A histidine on a loop of the target, a GAF domain-containing protein, lies at one side of the site considered here. The site spans this loop, a short strand and a stretch running through a small helix. The binder is a 121-residue nanobody, with binding loops CDR1, CDR2 and CDR3.

Target sequence: MGIYLVRGNDLVLEAYAGDEETEHVRIPIGLGICGSAAKEGATIVVPDVSKDPRYLTCFASTRSEIVVPIKGMKRVLGEIDIDSSRLSAFKQKDRDMLEGAASLLARHLDDQRFVAQEPSTL

Starting nanobody: QVQLVESGGGLVQAGGSLRLSCTASGYTGSFYNMAWYRQAPGKERELVAAIRLNGNAFYADSVKGRFTISRDNTKNTVSLQMDSLKPEDTAVYYCNAAGFDRRERRLVDFWGQGTQVTVSS

Numbering runs sequentially along each chain and follows no antibody scheme. All structures and binding outcomes are computed, not measured. Each variant is compared with the template, the best design so far, and its substitutions are dropped unless it becomes the new template.

## Positions 104 and 107

In the binder's CDR3, Glu104 grazes target Arg26, while Leu107 packs against target His24 and Ile27 and forms a backbone hydrogen bond with Arg26. What do E104Y and L107I do together?

Result: Predicted binding is greatly reduced, and no reliable pose emerges. Isoleucine branches close to the backbone and might disturb that bond, but either substitution could be responsible.

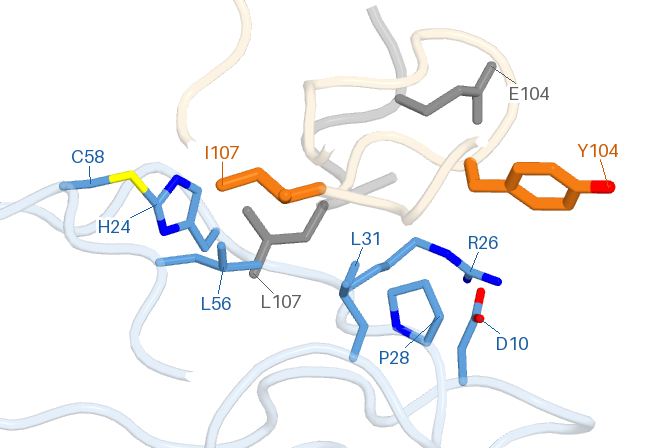
L107I and E104Y overlaid on the template's pose near target His24 and Arg26, with old side chains gray, new ones orange and target residues blue. Throughout, dashed lines are the polar contacts of just the one model drawn; the text counts only contacts that most of the models share.

## Glutamate at 106

Binder Arg106 forms a salt bridge with target Asp10 and lies against Pro28 and the like-charged Arg26. How does the charge reversal R106E fare?

Result: It comes out far behind in the prediction, with no dependable pose. Repulsion from target Asp10 may outweigh any attraction to Arg26.

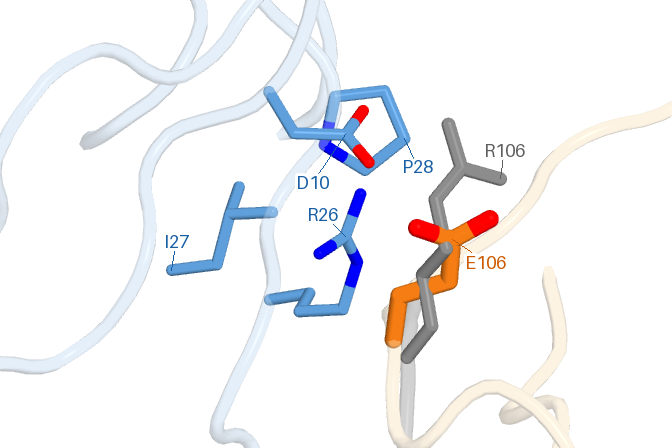
R106E overlaid on the template's pose near target Asp10, Arg26 and Pro28.

## Leucine at 106

What if R106L gives the same binder arginine, between target Asp10 and Arg26, a neutral, hydrophobic replacement?

Result: Predicted binding is improved, and this variant becomes the template. Leu106 still packs against target Arg26 and Pro28, and binder Glu104 gains a salt bridge with Arg26. Relieving the repulsion between arginines seems worth more than the lost bridge to Asp10.

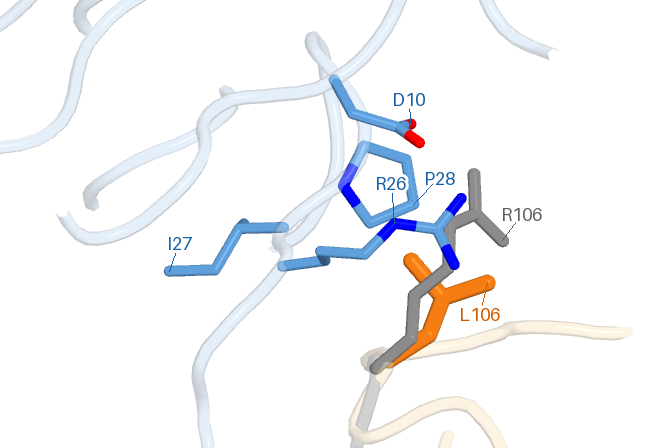
R106L beside target Asp10, Arg26 and Pro28.

## Methionine at 52

Arg52, in the binder's CDR2, hydrogen-bonds to the backbone of target Val49, Asp52 and Tyr55 and rests against Tyr55. What follows from R52M?

Result: The variant falls far behind in the prediction and cannot be placed with confidence. Methionine is long and flexible too, but cannot donate those hydrogen bonds, which probably anchor CDR2.

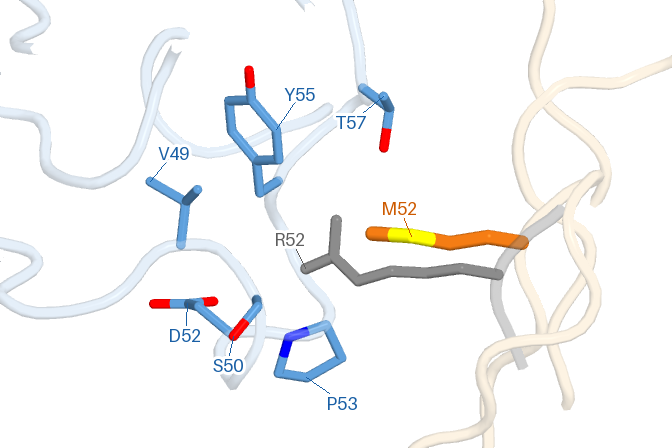
R52M near target Val49, Asp52 and Tyr55.

## Isoleucine at 100

Phe100, in the binder's CDR3, packs against target Glu23 and His24. How does the smaller side chain of F100I compare?

Result: Predicted binding is essentially unchanged, so the template stays. Ile100 touches both residues, suggesting that the ring is dispensable. Elsewhere, gains and losses may cancel: binder Tyr32 leaves target His24 for Glu23, Arg105 gains hydrogen bonds to the backbone of target Thr22 and Glu23, and Asn56 loses one to target Ser50.

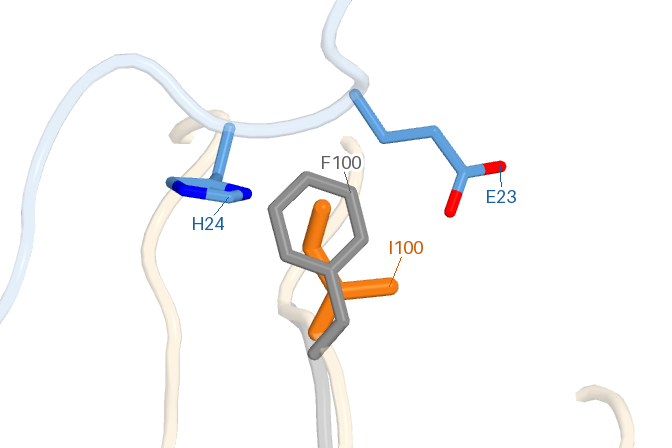
F100I beside target Glu23 and His24.

## Proline at 106

Binder Leu106 lies against target Arg26 and Pro28. What is the effect of L106P?

Result: Predicted binding drops sharply, and the pose is uncertain. Proline constrains the backbone and may distort CDR3 between residues 105 and 107, both of which pair with the target's backbone.

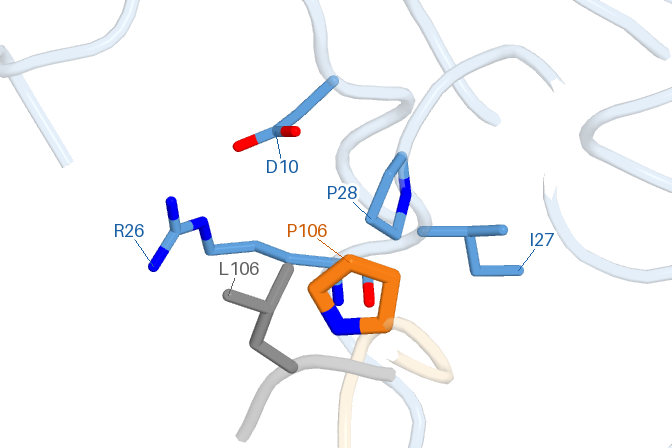
L106P overlaid on the template's pose near target Arg26 and Pro28.

## Positions 32 and 106

Tyr32, in the binder's CDR1, hydrogen-bonds to target His24 and packs against it and Leu56. Binder Leu106 covers target Arg26 and Pro28. How do Y32W and L106Q fare together?

Result: They come out far behind in the prediction, without a trustworthy pose. Tryptophan may be too bulky, or glutamine too polar, and this variant cannot separate the two.

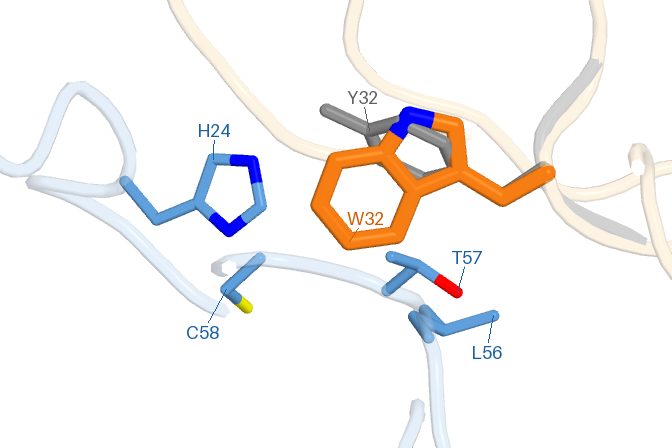
Y32W overlaid on the template's pose near target His24, Leu56 and Thr57.

## Positions 54 and 109

Binder Asn54, in CDR2, has no lasting contact with the target, and Asp109, in CDR3, touches target Leu31. What happens with N54D and D109E?

Result: The pair comes out ahead in the prediction, and both join Leu106 in the template. Asp54 still has no stable contact, Glu109 still touches Leu31, and binder Arg52 loses its hydrogen bond to target Tyr55. These contacts do not explain the gain, and neither substitution can be credited alone.

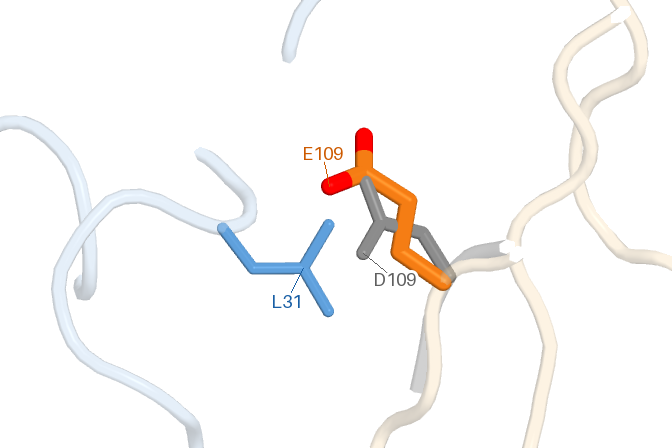
D109E beside target Leu31.

## Valine at 107

Binder Leu107 packs against target His24 and Ile27 while its backbone bonds to Arg26. What does the shorter side chain of L107V do?

Result: Predicted binding is much reduced, with no convincing pose. Valine, like isoleucine, branches at its first side-chain carbon, so the site probably needs leucine's particular shape as well as its hydrophobicity.

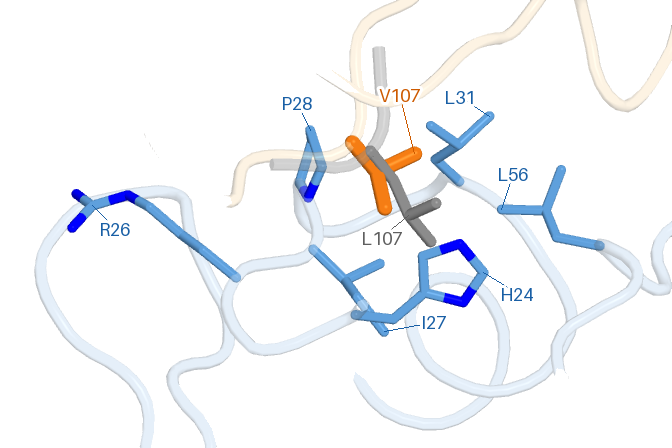
L107V near target His24, Arg26 and Ile27.

## Positions 58 and 106

Phe58, in the binder's CDR2, spans target Ser50, Lys51, Asp52 and Pro53, and binder Leu106 meets target Arg26 and Pro28. How do F58Y and L106F compare with the template?

Result: The prediction puts them far behind. Tyr58 retains only Pro53, and Phe106 only Arg26. Binder Asn33 and Arg105 also lose hydrogen bonds to the backbone of target Pro53 and Arg26, respectively. Either larger side chain may be unseating the binder.

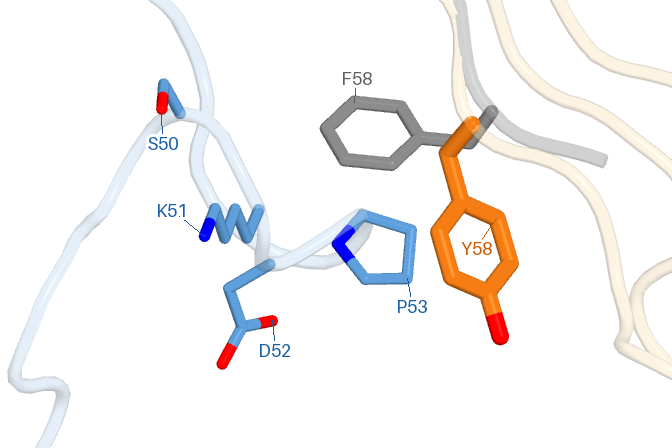
F58Y beside target Ser50, Lys51, Asp52 and Pro53.

## Positions 33 and 58

Asn33, in the binder's CDR1, hydrogen-bonds to the backbone of target Pro53 and Tyr55 and touches Leu56. Binder Phe58 covers target Ser50 through Pro53. What comes of N33S with F58Q?

Result: Predicted binding is greatly reduced, and no clear pose is found. Serine may be too short for those bonds, and glutamine lacks the ring's broad face. Either loss could account for it.

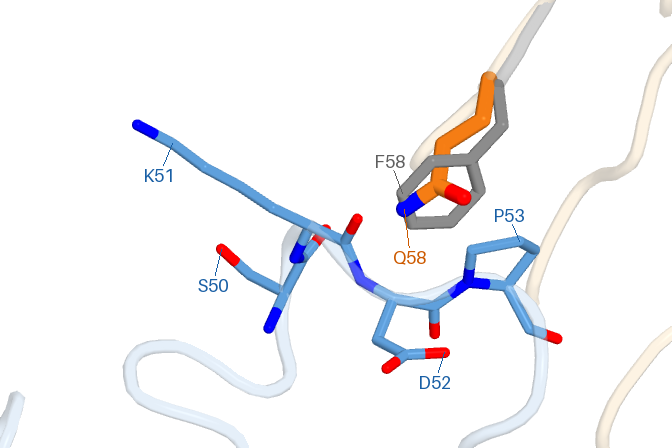
F58Q overlaid on the template's pose near target Ser50 through Pro53.

## Phenylalanine at 109

Binder Glu109 rests against target Leu31. What happens when E109F offers that leucine a hydrophobic partner?

Result: The variant lands far behind in the prediction, its placement uncertain. Both aspartate and glutamate are accommodated here, so the ring may be too bulky, or the negative charge may matter in a way the contacts do not show.

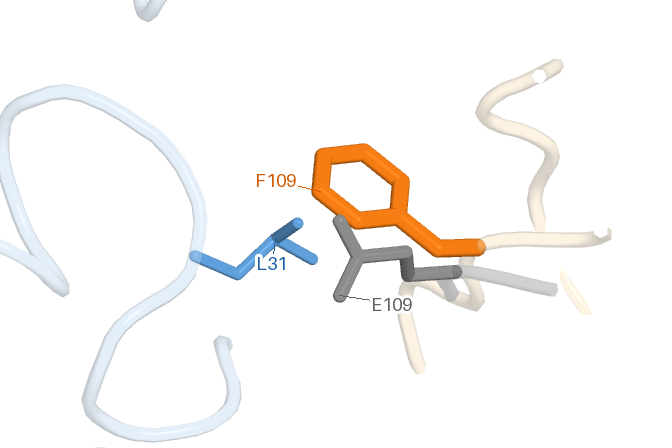
E109F near target Leu31.

## Positions 56 and 100

Asn56, in the binder's CDR2, hydrogen-bonds to the backbone of target Ser50, and binder Phe100 packs against target Glu23 and His24. How do N56R and F100Y fare?

Result: Predicted binding is reduced. Arg56 bonds to and packs against Ser50, and Tyr100 adds a hydrogen bond to the Glu23 backbone. However, binder Arg105 loses its backbone pairing with target Val25. The new contacts may come at the cost of CDR3's fit, though neither substitution is isolated.

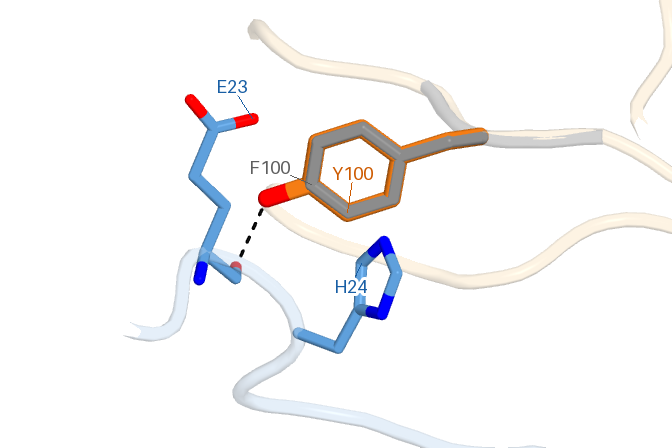
F100Y beside target Glu23 and His24.

## Lysine at 32

Binder Tyr32 hydrogen-bonds to target His24 and packs against it and Leu56. What does Y32K do?

Result: The prediction is about level, and the template stays. Lys32 keeps those contacts and adds a salt bridge with target Glu23 and a hydrogen bond to the Thr57 backbone. Losses may offset these gains, as binder Phe100 leaves target His24 and binder Arg105 lets go of target Val25.

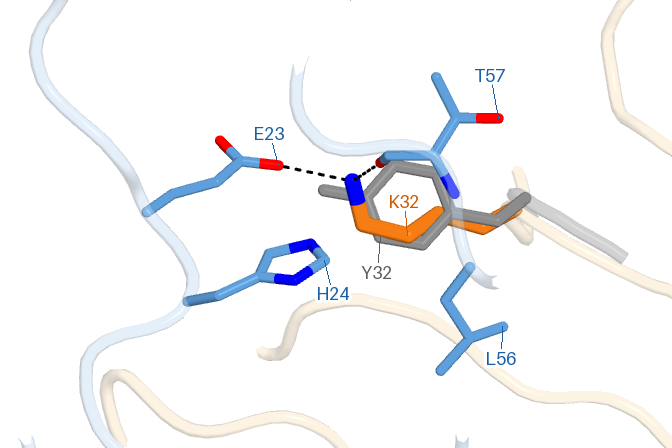
Y32K among target Glu23, His24, Leu56 and Thr57.

## Leucine at 102

Arg102, in the binder's CDR3, forms a salt bridge with target Glu23. What is the effect of R102L?

Result: It comes out behind in the prediction. Leu102 only brushes Glu23, and the missing charge pair is the likely cause. Unlike Arg106, this arginine has no like-charge contact with the target to relieve.

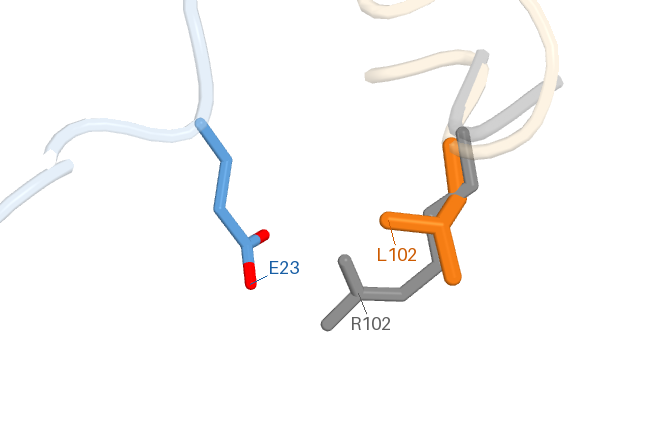
R102L beside target Glu23.

## Positions 106 and 107

Binder Leu106 touches target Arg26 and Pro28, while Leu107 touches His24 and Ile27 and pairs with the Arg26 backbone. What do L106F and L107I do together?

Result: Predicted binding falls steeply, leaving no reliable pose. Each substitution has appeared in another poorly ranked pair, but neither is tested alone. A poor fit along the target's strand is plausible.

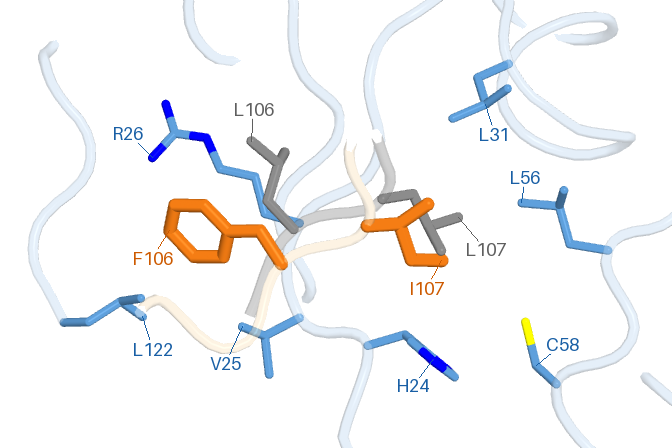
L106F and L107I near target His24, Val25 and Arg26.

## Positions 32 and 100

Binder Tyr32 contacts target His24 and Leu56, and binder Phe100 contacts target Glu23 and His24. How do Y32K and F100I fare in combination?

Result: Together they come out ahead in the prediction and enter the template. Lys32 hydrogen-bonds to His24 and the target's Thr57 backbone and packs against His24 and Leu56, this time without a salt bridge. Ile100 touches only Glu23, and binder Asn33 loses its bond to target Tyr55. Each substitution alone is neutral, F100I on an earlier template, so the smaller isoleucine may let lysine settle better beside His24.

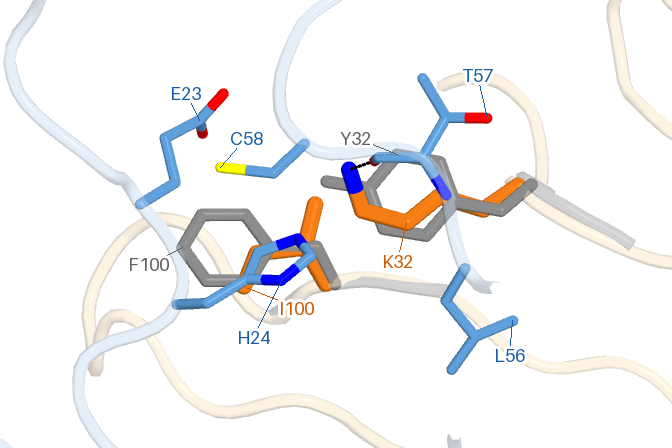
Y32K and F100I near target Glu23, His24, Leu56 and Thr57.

## What the predictions favor

The best design carries Y32K, N54D, F100I, R106L and D109E. It comes out far ahead of the starting nanobody in the prediction, with a confidently modelled interface.

Final nanobody: QVQLVESGGGLVQAGGSLRLSCTASGYTGSFKNMAWYRQAPGKERELVAAIRLDGNAFYADSVKGRFTISRDNTKNTVSLQMDSLKPEDTAVYYCNAAGIDRRERLLVEFWGQGTQVTVSS

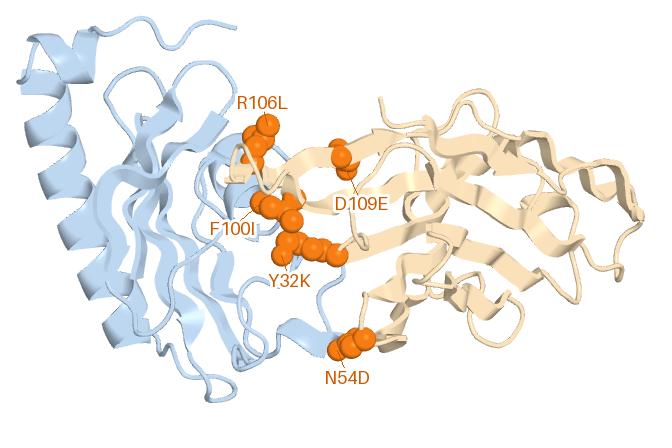
The final complex, with the target pale blue, the binder pale orange and the side chains that differ from the start as orange spheres.

Along the target's Val25 to Pro28 stretch, the predictions favor backbone pairing through binder positions 105 and 107, with leucine at both 106 and 107. Avoid glutamate or proline at 106 and valine at 107. Phenylalanine or glutamine at 106 and isoleucine at 107 are suspect, though tested only in pairs.

Around target Val49 to Leu56, they favor a binder arginine at 52 to bond with the backbone, where methionine serves poorly. Binder Phe58, lying across Ser50 to Pro53, and Asn33 and Asn56 are best kept, although the evidence again comes from paired substitutions.

At target Glu23 and His24, they favor a positive charge at binder position 102, and lysine at 32 combined with a compact hydrophobic residue at 100. Beside target Leu31, they favor an acidic residue at binder position 109 over an aromatic ring, with Glu109 and Asp54 supported as a pair.